Q: What surface does this minibinder cover on its target, a DUF218 domain-containing protein from Bacillales?

The target is MPHPFDSITQFIFAESDTLPADVILVPGGSHPQLMEKAASLYHEKMARYILPSGGTNPRVEKTEWAFLQQIGIANGIPDFAILKEEHAQNTYENARYSLKVLQQKEILFRKVILVCKAWHARRALLTYQAIFP

The starting binder is SLKSEAEEYYAAKGRFIVVAMNPNLEKKRKDLKKRVKSLSKEEKRKELIDFIKAAIKQLDEEEAGEEDKEDKKDFRKLLEKVLKALQ

This is the structural model for those sequences.
Amino acid sequence: MPHPFDSITQFIFAESDTLPADVILVPGGSHPQLMEKAASLYHEKMARYILPSGGTNPRVEKTEWAFLQQIGIANGIPDFAILKEEHAQNTYENARYSLKVLQQKEILFRKVILVCKAWHARRALLTYQAIFP
Amino acid sequence: SLKSEAEEYYAAKGRFIVVAMNPNLEKKRKDLKKRVKSLSKEEKRKELIDFIKAAIKQLDEEEAGEEDKEDKKDFRKLLEKVLKALQ
């Protein structure tokens, strides 16, 4: 059996296993650190686009997308690299509407990085896998 | 197994690569990552235990909408299993 420290270290320090992708998706969120992480991956050339997704939410002034977008700009992401989805109200809509944006803009999505809160990650992954072709 | 349960949160599956993070612990995570190479096995165990305990505390303090409540409950169970395995 592998030593449990390897699995626990991977769980805590996941950055070491990211691979280049076509796009980074951020399924909602009102924590600046989510978009700061996405911006870091963009600057490491892990993707050419970031698509934050999320509509109105009591924790943000306008939409979750708008909140995350301004964090991306502040972290040096050019405007053209931040795609827009600001209507989603739940994880299912995050996935469905993000796919629609990617298809409409003809952005490749053969490989996708999904940046999310740890406790949301399993449901986000399962939802996106179910919706993306 | 504990490994397979944890992998649901960070493993690549099909087209997706998941980057799961604890936003309020990111600085502590980065600082620990820098130090972990120089730690003895027992020091590493202690630091990992302290980090997991902090993660459970932050999770319990995080407000959640109805959609997120079951997610938080499941994640908390995983963190408790990890803590037990470290102790």
């Amino acid at each position: 059996m592998p030593h449990p420290f390897d699995s626990i270290t991977q769980f805590i320090f996941a950055e070491s296993d990211t691979l280049p992708a076509d796009v980074i998706l951020v399924p909602g969120g009102s924590h600046p650190q989510l978009m700061e992480k996405a911006a870091s991956l963009y600057h490491e050339k892990m993707a050419r686009y970031i698509l934050p997704s999320g509509g109105t939410n009591p924790r943000v002034e306008k939409t979750e997308w708008a909140f995350l977008q301004q964090i991306g700009i502040a972290n040096g992401i050019p405007d053209f690299a931040i795609l827009k989805e600001e209507h989603a109200q739940n994880t299912y809509e995050n996935a469905r509407y993000s796919l629609k944006v990617l298809q409409q803009k003809e952005i490749l999505f053969r490989k996708v990085i999904l940046v999310c809160k740890a406790w949301h990650a399993r449901r986000a992954l399962l939802t996106y896998q179910a919706i993306f072709p | 197994s504990l490994k397979s349960e944890a992998e649901e949160y960070y493993a690549a599956k099909g087209r997706f690569i998941v980057v799961a993070m604890n936003p309020n612990l990111e600085k502590k995570r980065k600082d620990l990552k820098k130090r972990v190479k120089s730690l003895s096995k027992e020091e590493k165990r202690k630091e990992l235990i302290d980090f997991i305990k902090a993660a459970i505390k932050q999770l319990d303090e995080e407000e959640a909408g109805e959609e997120d409540k079951e997610d938080k409950k499941d994640f908390r169970k995983l963190l408790e299993k990890v803590l037990k395995a470290l102790q």

A: It covers a hydrophobic helix (target F5 to F13), a strand edge (K111 to K117), and the region from W119 to Q129. The binder pairs its single strand with that edge and sets four helices against the surrounding surface. Every structure and outcome here is computed, and none is measured.

Q: How does a design with loop R15K, strand F16Y and helix 4 D71N fare?

A: Predicted binding is far weaker. K15 loses arginine's hydrogen bond to the target F109 backbone, Y16 loses contact with target F132, and N71 reduces a salt bridge with target R123 to a hydrogen bond. Any of these could contribute. The start remains the working design.

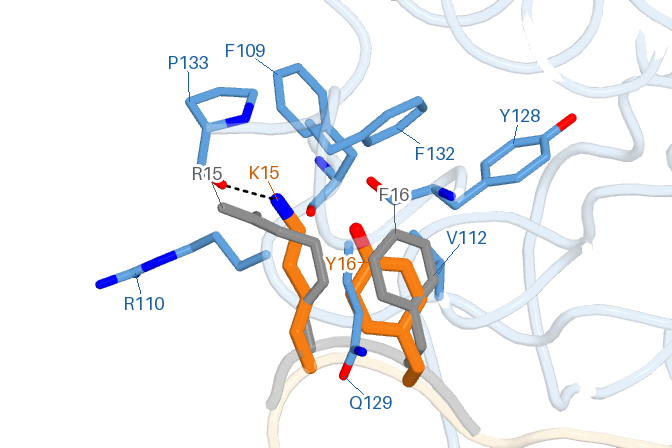
F16Y and R15K near target F109, Y128 and F132, with old side chains gray, new ones orange and target residues blue. Only one of the repeated predictions is pictured each time, with dashes for its possible hydrogen bonds; only those that persist from model to model count as bonds in the text.

Q: What about M21L in the strand with L32F in helix 2?

A: Predicted binding is about unchanged, and neither is kept. L21 leaves target Q33 but retains L34, K37 and the backbone pairing. F32 meets target F13, as leucine does.

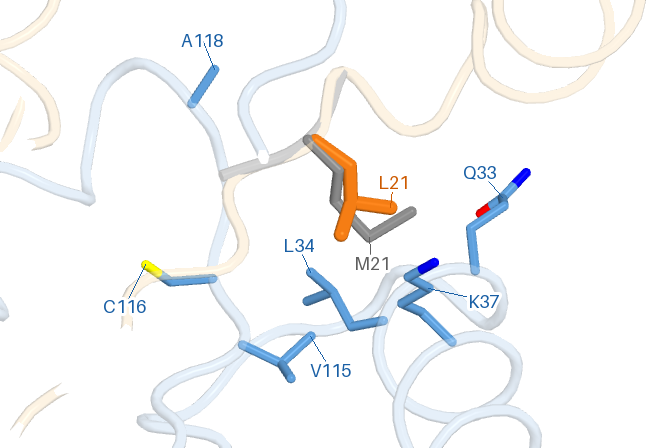
M21L beside target Q33, L34 and K37.

Q: And M21L with K44Q in helix 3 and F75Y in helix 4?

A: This is predicted to bind better and becomes the working design. L21 preserves methionine's contacts, Q44 gives up a marginal touch on target F5, and Y75 stays against target A118 and W119 while leaving F11. These contacts do not explain the gain.

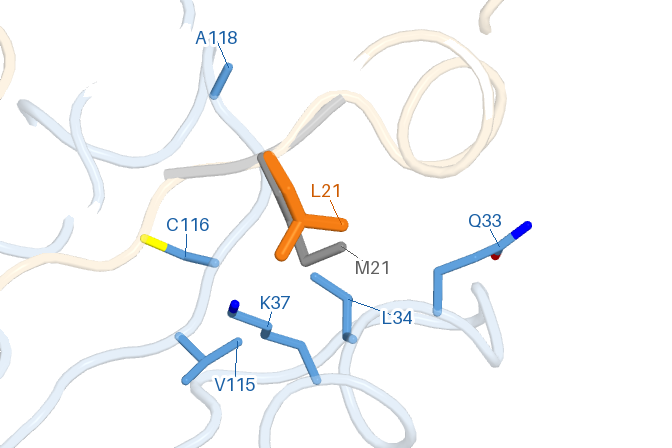
M21L among target Q33, L34, K37 and A118.

Q: What do L32H and helix 4 E67A do?

A: They are computed to be unfavorable. H32 still meets target F13, but A67 loses the salt bridge to target R123 and the hydrogen bond to the T91 backbone. Removing the carboxylate is a plausible cause, though the more polar histidine may also cost something.

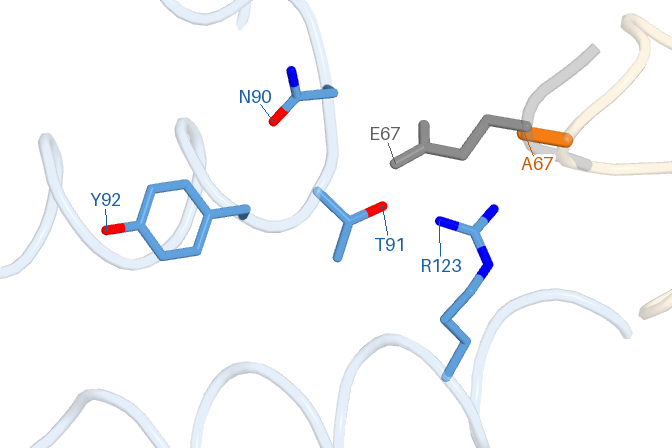
E67A near target N90, T91 and R123.

Q: Suppose L21M and Y75F restore those starting residues?

A: That design is a poorer predicted binder. Both positions keep their partners, while binder E62 switches its hydrogen bond from target H31 to W119. Since Q44 stays, L21, Y75 or both appear to help, for reasons the contacts leave unclear.

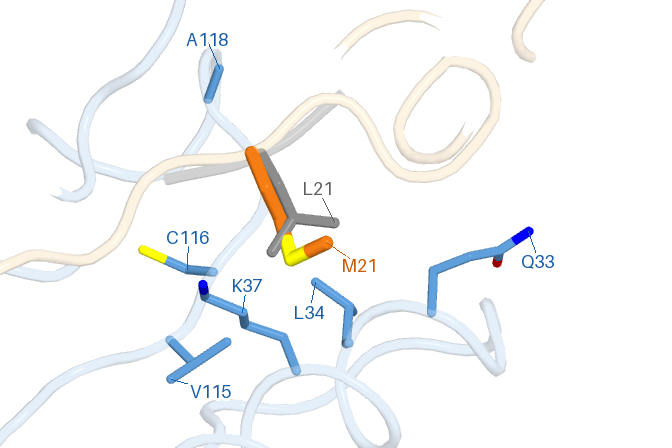
L21M beside target Q33, L34 and K37.

Q: How about strand V19L, loop P23H and helix 3 L59F?

A: Predicted binding is much weaker. L19 trades target K37 for L41 and I113. H23 loses target K117 and the backbone hydrogen bond to Q33, bonding through its side chain instead. F59 stays on target W119. The strand and following loop may prefer compact valine and rigid proline.

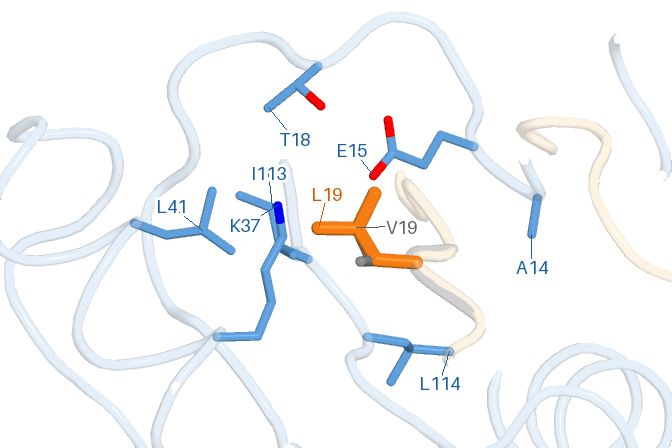
V19L among target K37, L41 and I113.

Q: And K41R in helix 3 with D74N and L78A in helix 4?

A: The design is predicted to bind worse. R41 reaches target P4, but N74 removes a negative charge near target R122, and A78 offers target F11 less hydrophobic surface. Those losses may outweigh the new contact.

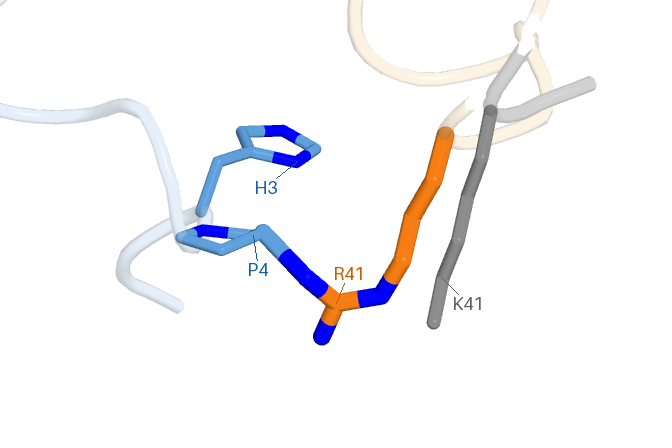
K41R near target H3 and P4.

Q: What happens with R15L and helix 2 R29Y?

A: The pair is computed to be roughly neutral and is not kept. The binder shifts: L15 exchanges hydrogen bonds for a largely hydrophobic site around target V112, L125 and Y128. Y29 loses the salt bridge to target E15 and lies against F5, T9 and F13. Gains and losses may cancel.

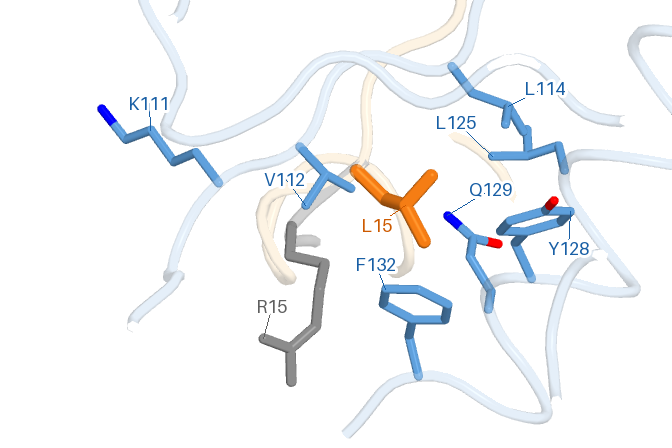
R15L among target V112, L114, L125 and Y128.

Q: What of helix 1 A6L, strand I17G and V18Y, and L32F?

A: Predicted binding is stronger, and all four enter the working design. L6 extends from target F11 to S7 and I8. Y18 keeps target L125, adds A14, E15 and S16, and forms backbone hydrogen bonds with S16. G17 sheds side-chain contacts but keeps the strand pairing, and F32 stays on target F13. Broader coverage may explain the gain, though no substitution is isolated.

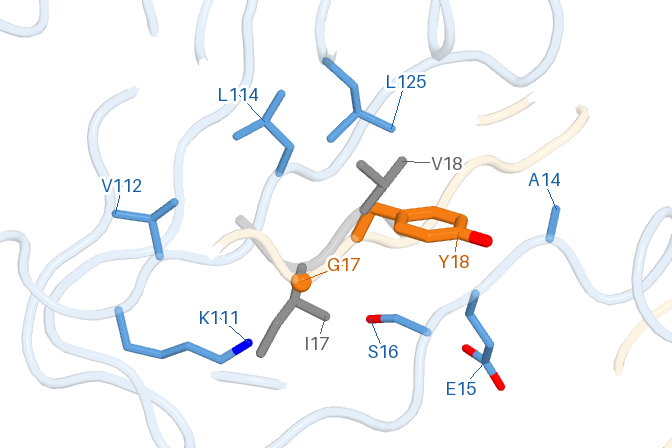
V18Y and I17G near target A14, S16, V112 and L114.

Q: How do loop K13S, F16Y and Y75V fare?

A: They make a poorer predicted binder. S13 still hydrogen-bonds to target Q129, but Y16 again loses target F132, despite bonding to the Y128 backbone. V75 keeps target W119 but loses F11 and A118, probably lacking the ring's reach.

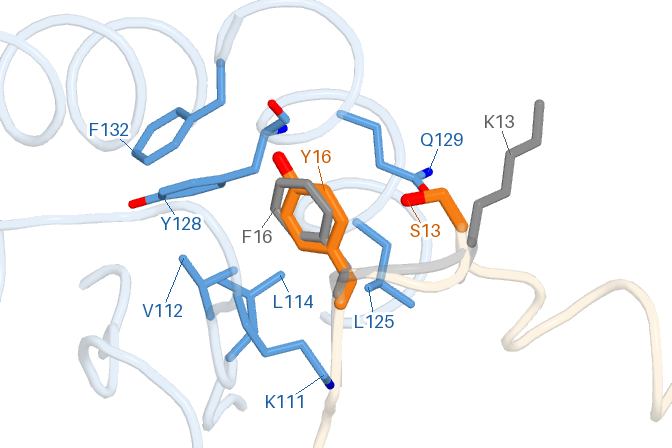
F16Y and K13S near target Y128, Q129 and F132.

Q: And G17Y and L21Q with helix 2 K33R?

A: This design is predicted to bind far worse. Y17 gains target T18, L19 and I113, but Q21 loses target Q33 and the backbone bond to A118, and R33 loses the salt bridge to target E15. Polar glutamine may fit poorly where leucine and methionine both keep the pairing.

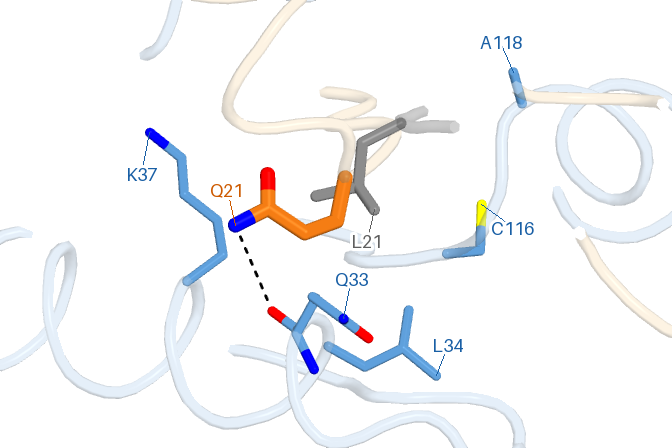
L21Q beside target Q33, L34 and A118.

Q: What do V82L and L86V in helix 4 do?

A: They are computed to be favorable and join the working design. L82 spans target I8 and F11, whereas valine reaches only I8. V86 keeps target F5 and I8. The pair plausibly fits this hydrophobic helix face more closely.

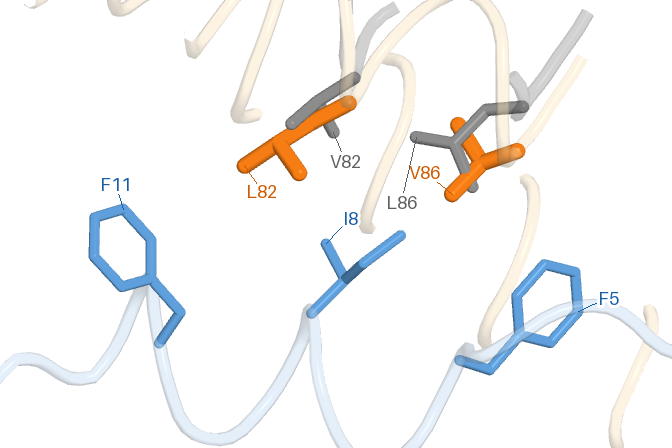
L86V and V82L against target F5, I8 and F11.

Q: How about strand A20E, F32V and helix 3 L48A?

A: Predicted binding is far weaker. E20 loses the backbone bond to target A14 and the contact with A118. V32 loses target I12. Leucine at binder 48 covers target F5, I8, T9 and I12, while alanine only grazes I12 and F13. Both the added charge and the lost hydrophobic bulk could be responsible.

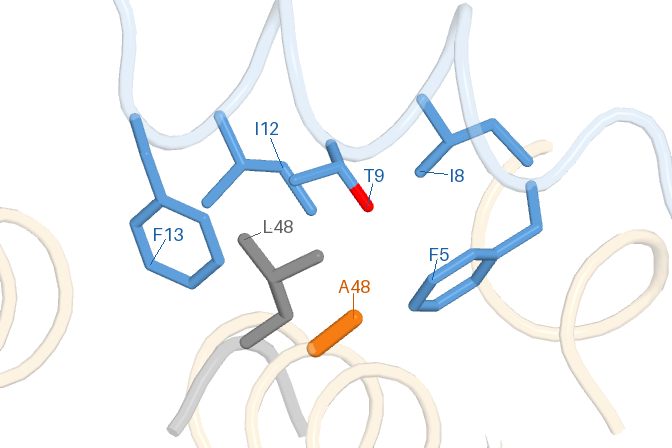
L48A facing target F5, I8, T9 and I12.

Q: And F16I, helix 2 V36I and L82V?

A: The design is predicted to bind worse. I36 adds target T9, but I16 loses target F132 and V82 loses target F11. Both losses suggest that reaching these aromatic rings matters.

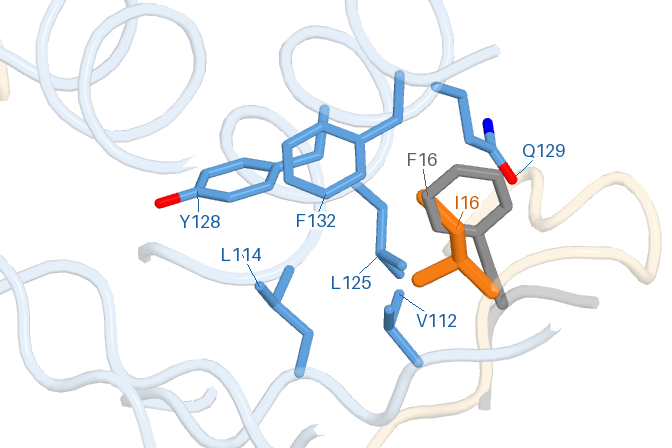
F16I among target V112, Y128 and F132.

Q: What follows from V19L, A20F, helix 3 F51M and L82E?

A: A much poorer predicted binder, which also sits differently on the target. F20 touches more target residues but loses the backbone bond to target A14, and L19 loses its bond to target C116. M51 moves from target I12 to F13, and E82 scarcely reaches target I8. Extra bulk may disturb strand pairing, and charge probably suits the hydrophobic helix poorly.

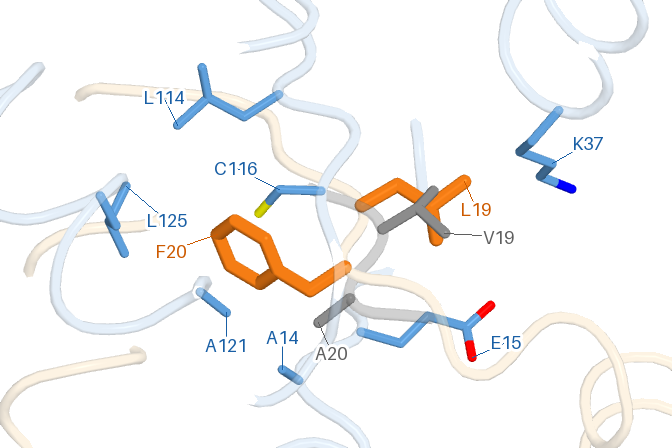
V19L and A20F near target A14, K37, C116 and L125.

Q: And L6H and Y9F in helix 1, loop Y10F and helix 4 D68N?

A: Together they are computed to be unfavorable. H6 leaves target S7 and I8, F9 leaves target F11, and F10 lacks the hydroxyl that bonds to the target A118 backbone. N68 loses salt bridges to target K117 and R123. Their separate costs are unknown.

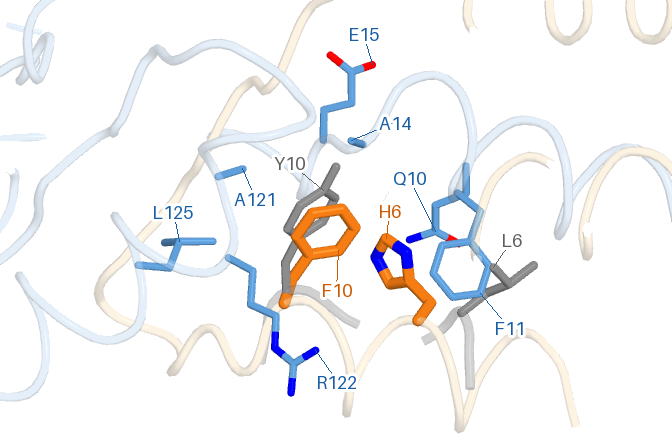
Y10F and L6H near target Q10, F11 and A121.

Q: Which design is best overall?

A: The one carrying A6L, I17G, V18Y, M21L, L32F, K44Q, F75Y, V82L and L86V. It is predicted to bind far better than the start, with a confidently modelled interface.

Its sequence is SLKSELEEYYAAKGRFGYVALNPNLEKKRKDFKKRVKSLSKEEQRKELIDFIKAAIKQLDEEEAGEEDKEDKKDYRKLLEKLLKAVQ

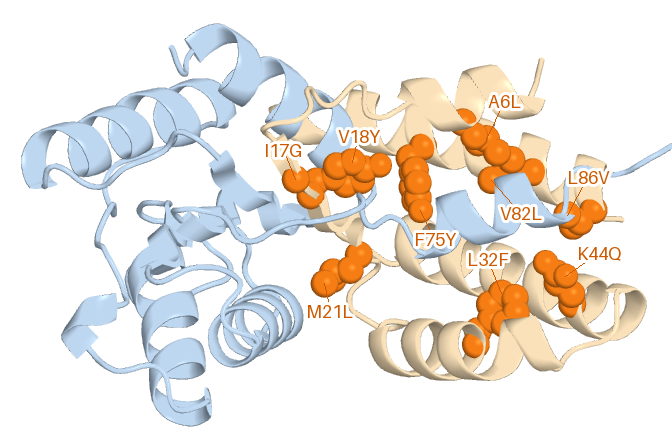
The final complex, with the target pale blue, the binder pale orange and side chains differing from the start as orange spheres.

Q: What does this target want from a binder?

A: The predictions favor a binder strand paired along target V112 to A118, with F16 reaching target F132, Y18 beside target S16, compact V19 and A20, and hydrophobic L21. They favor substantial nonpolar side chains at binder 6, 32, 48, 78 and 82 against the target's first helix, with Y75 spanning target F11 and W119.

Around that core, they favor acidic binder residues 67, 68 and 71 facing target R123, K33 paired with target E15, and the hydroxyl of binder Y10. They disfavor enlarging binder 19 or 20, placing charge at 20 or 82, trimming the hydrophobic cover and neutralizing those acids. Because the substitutions come in groups, each single-position preference remains an inference.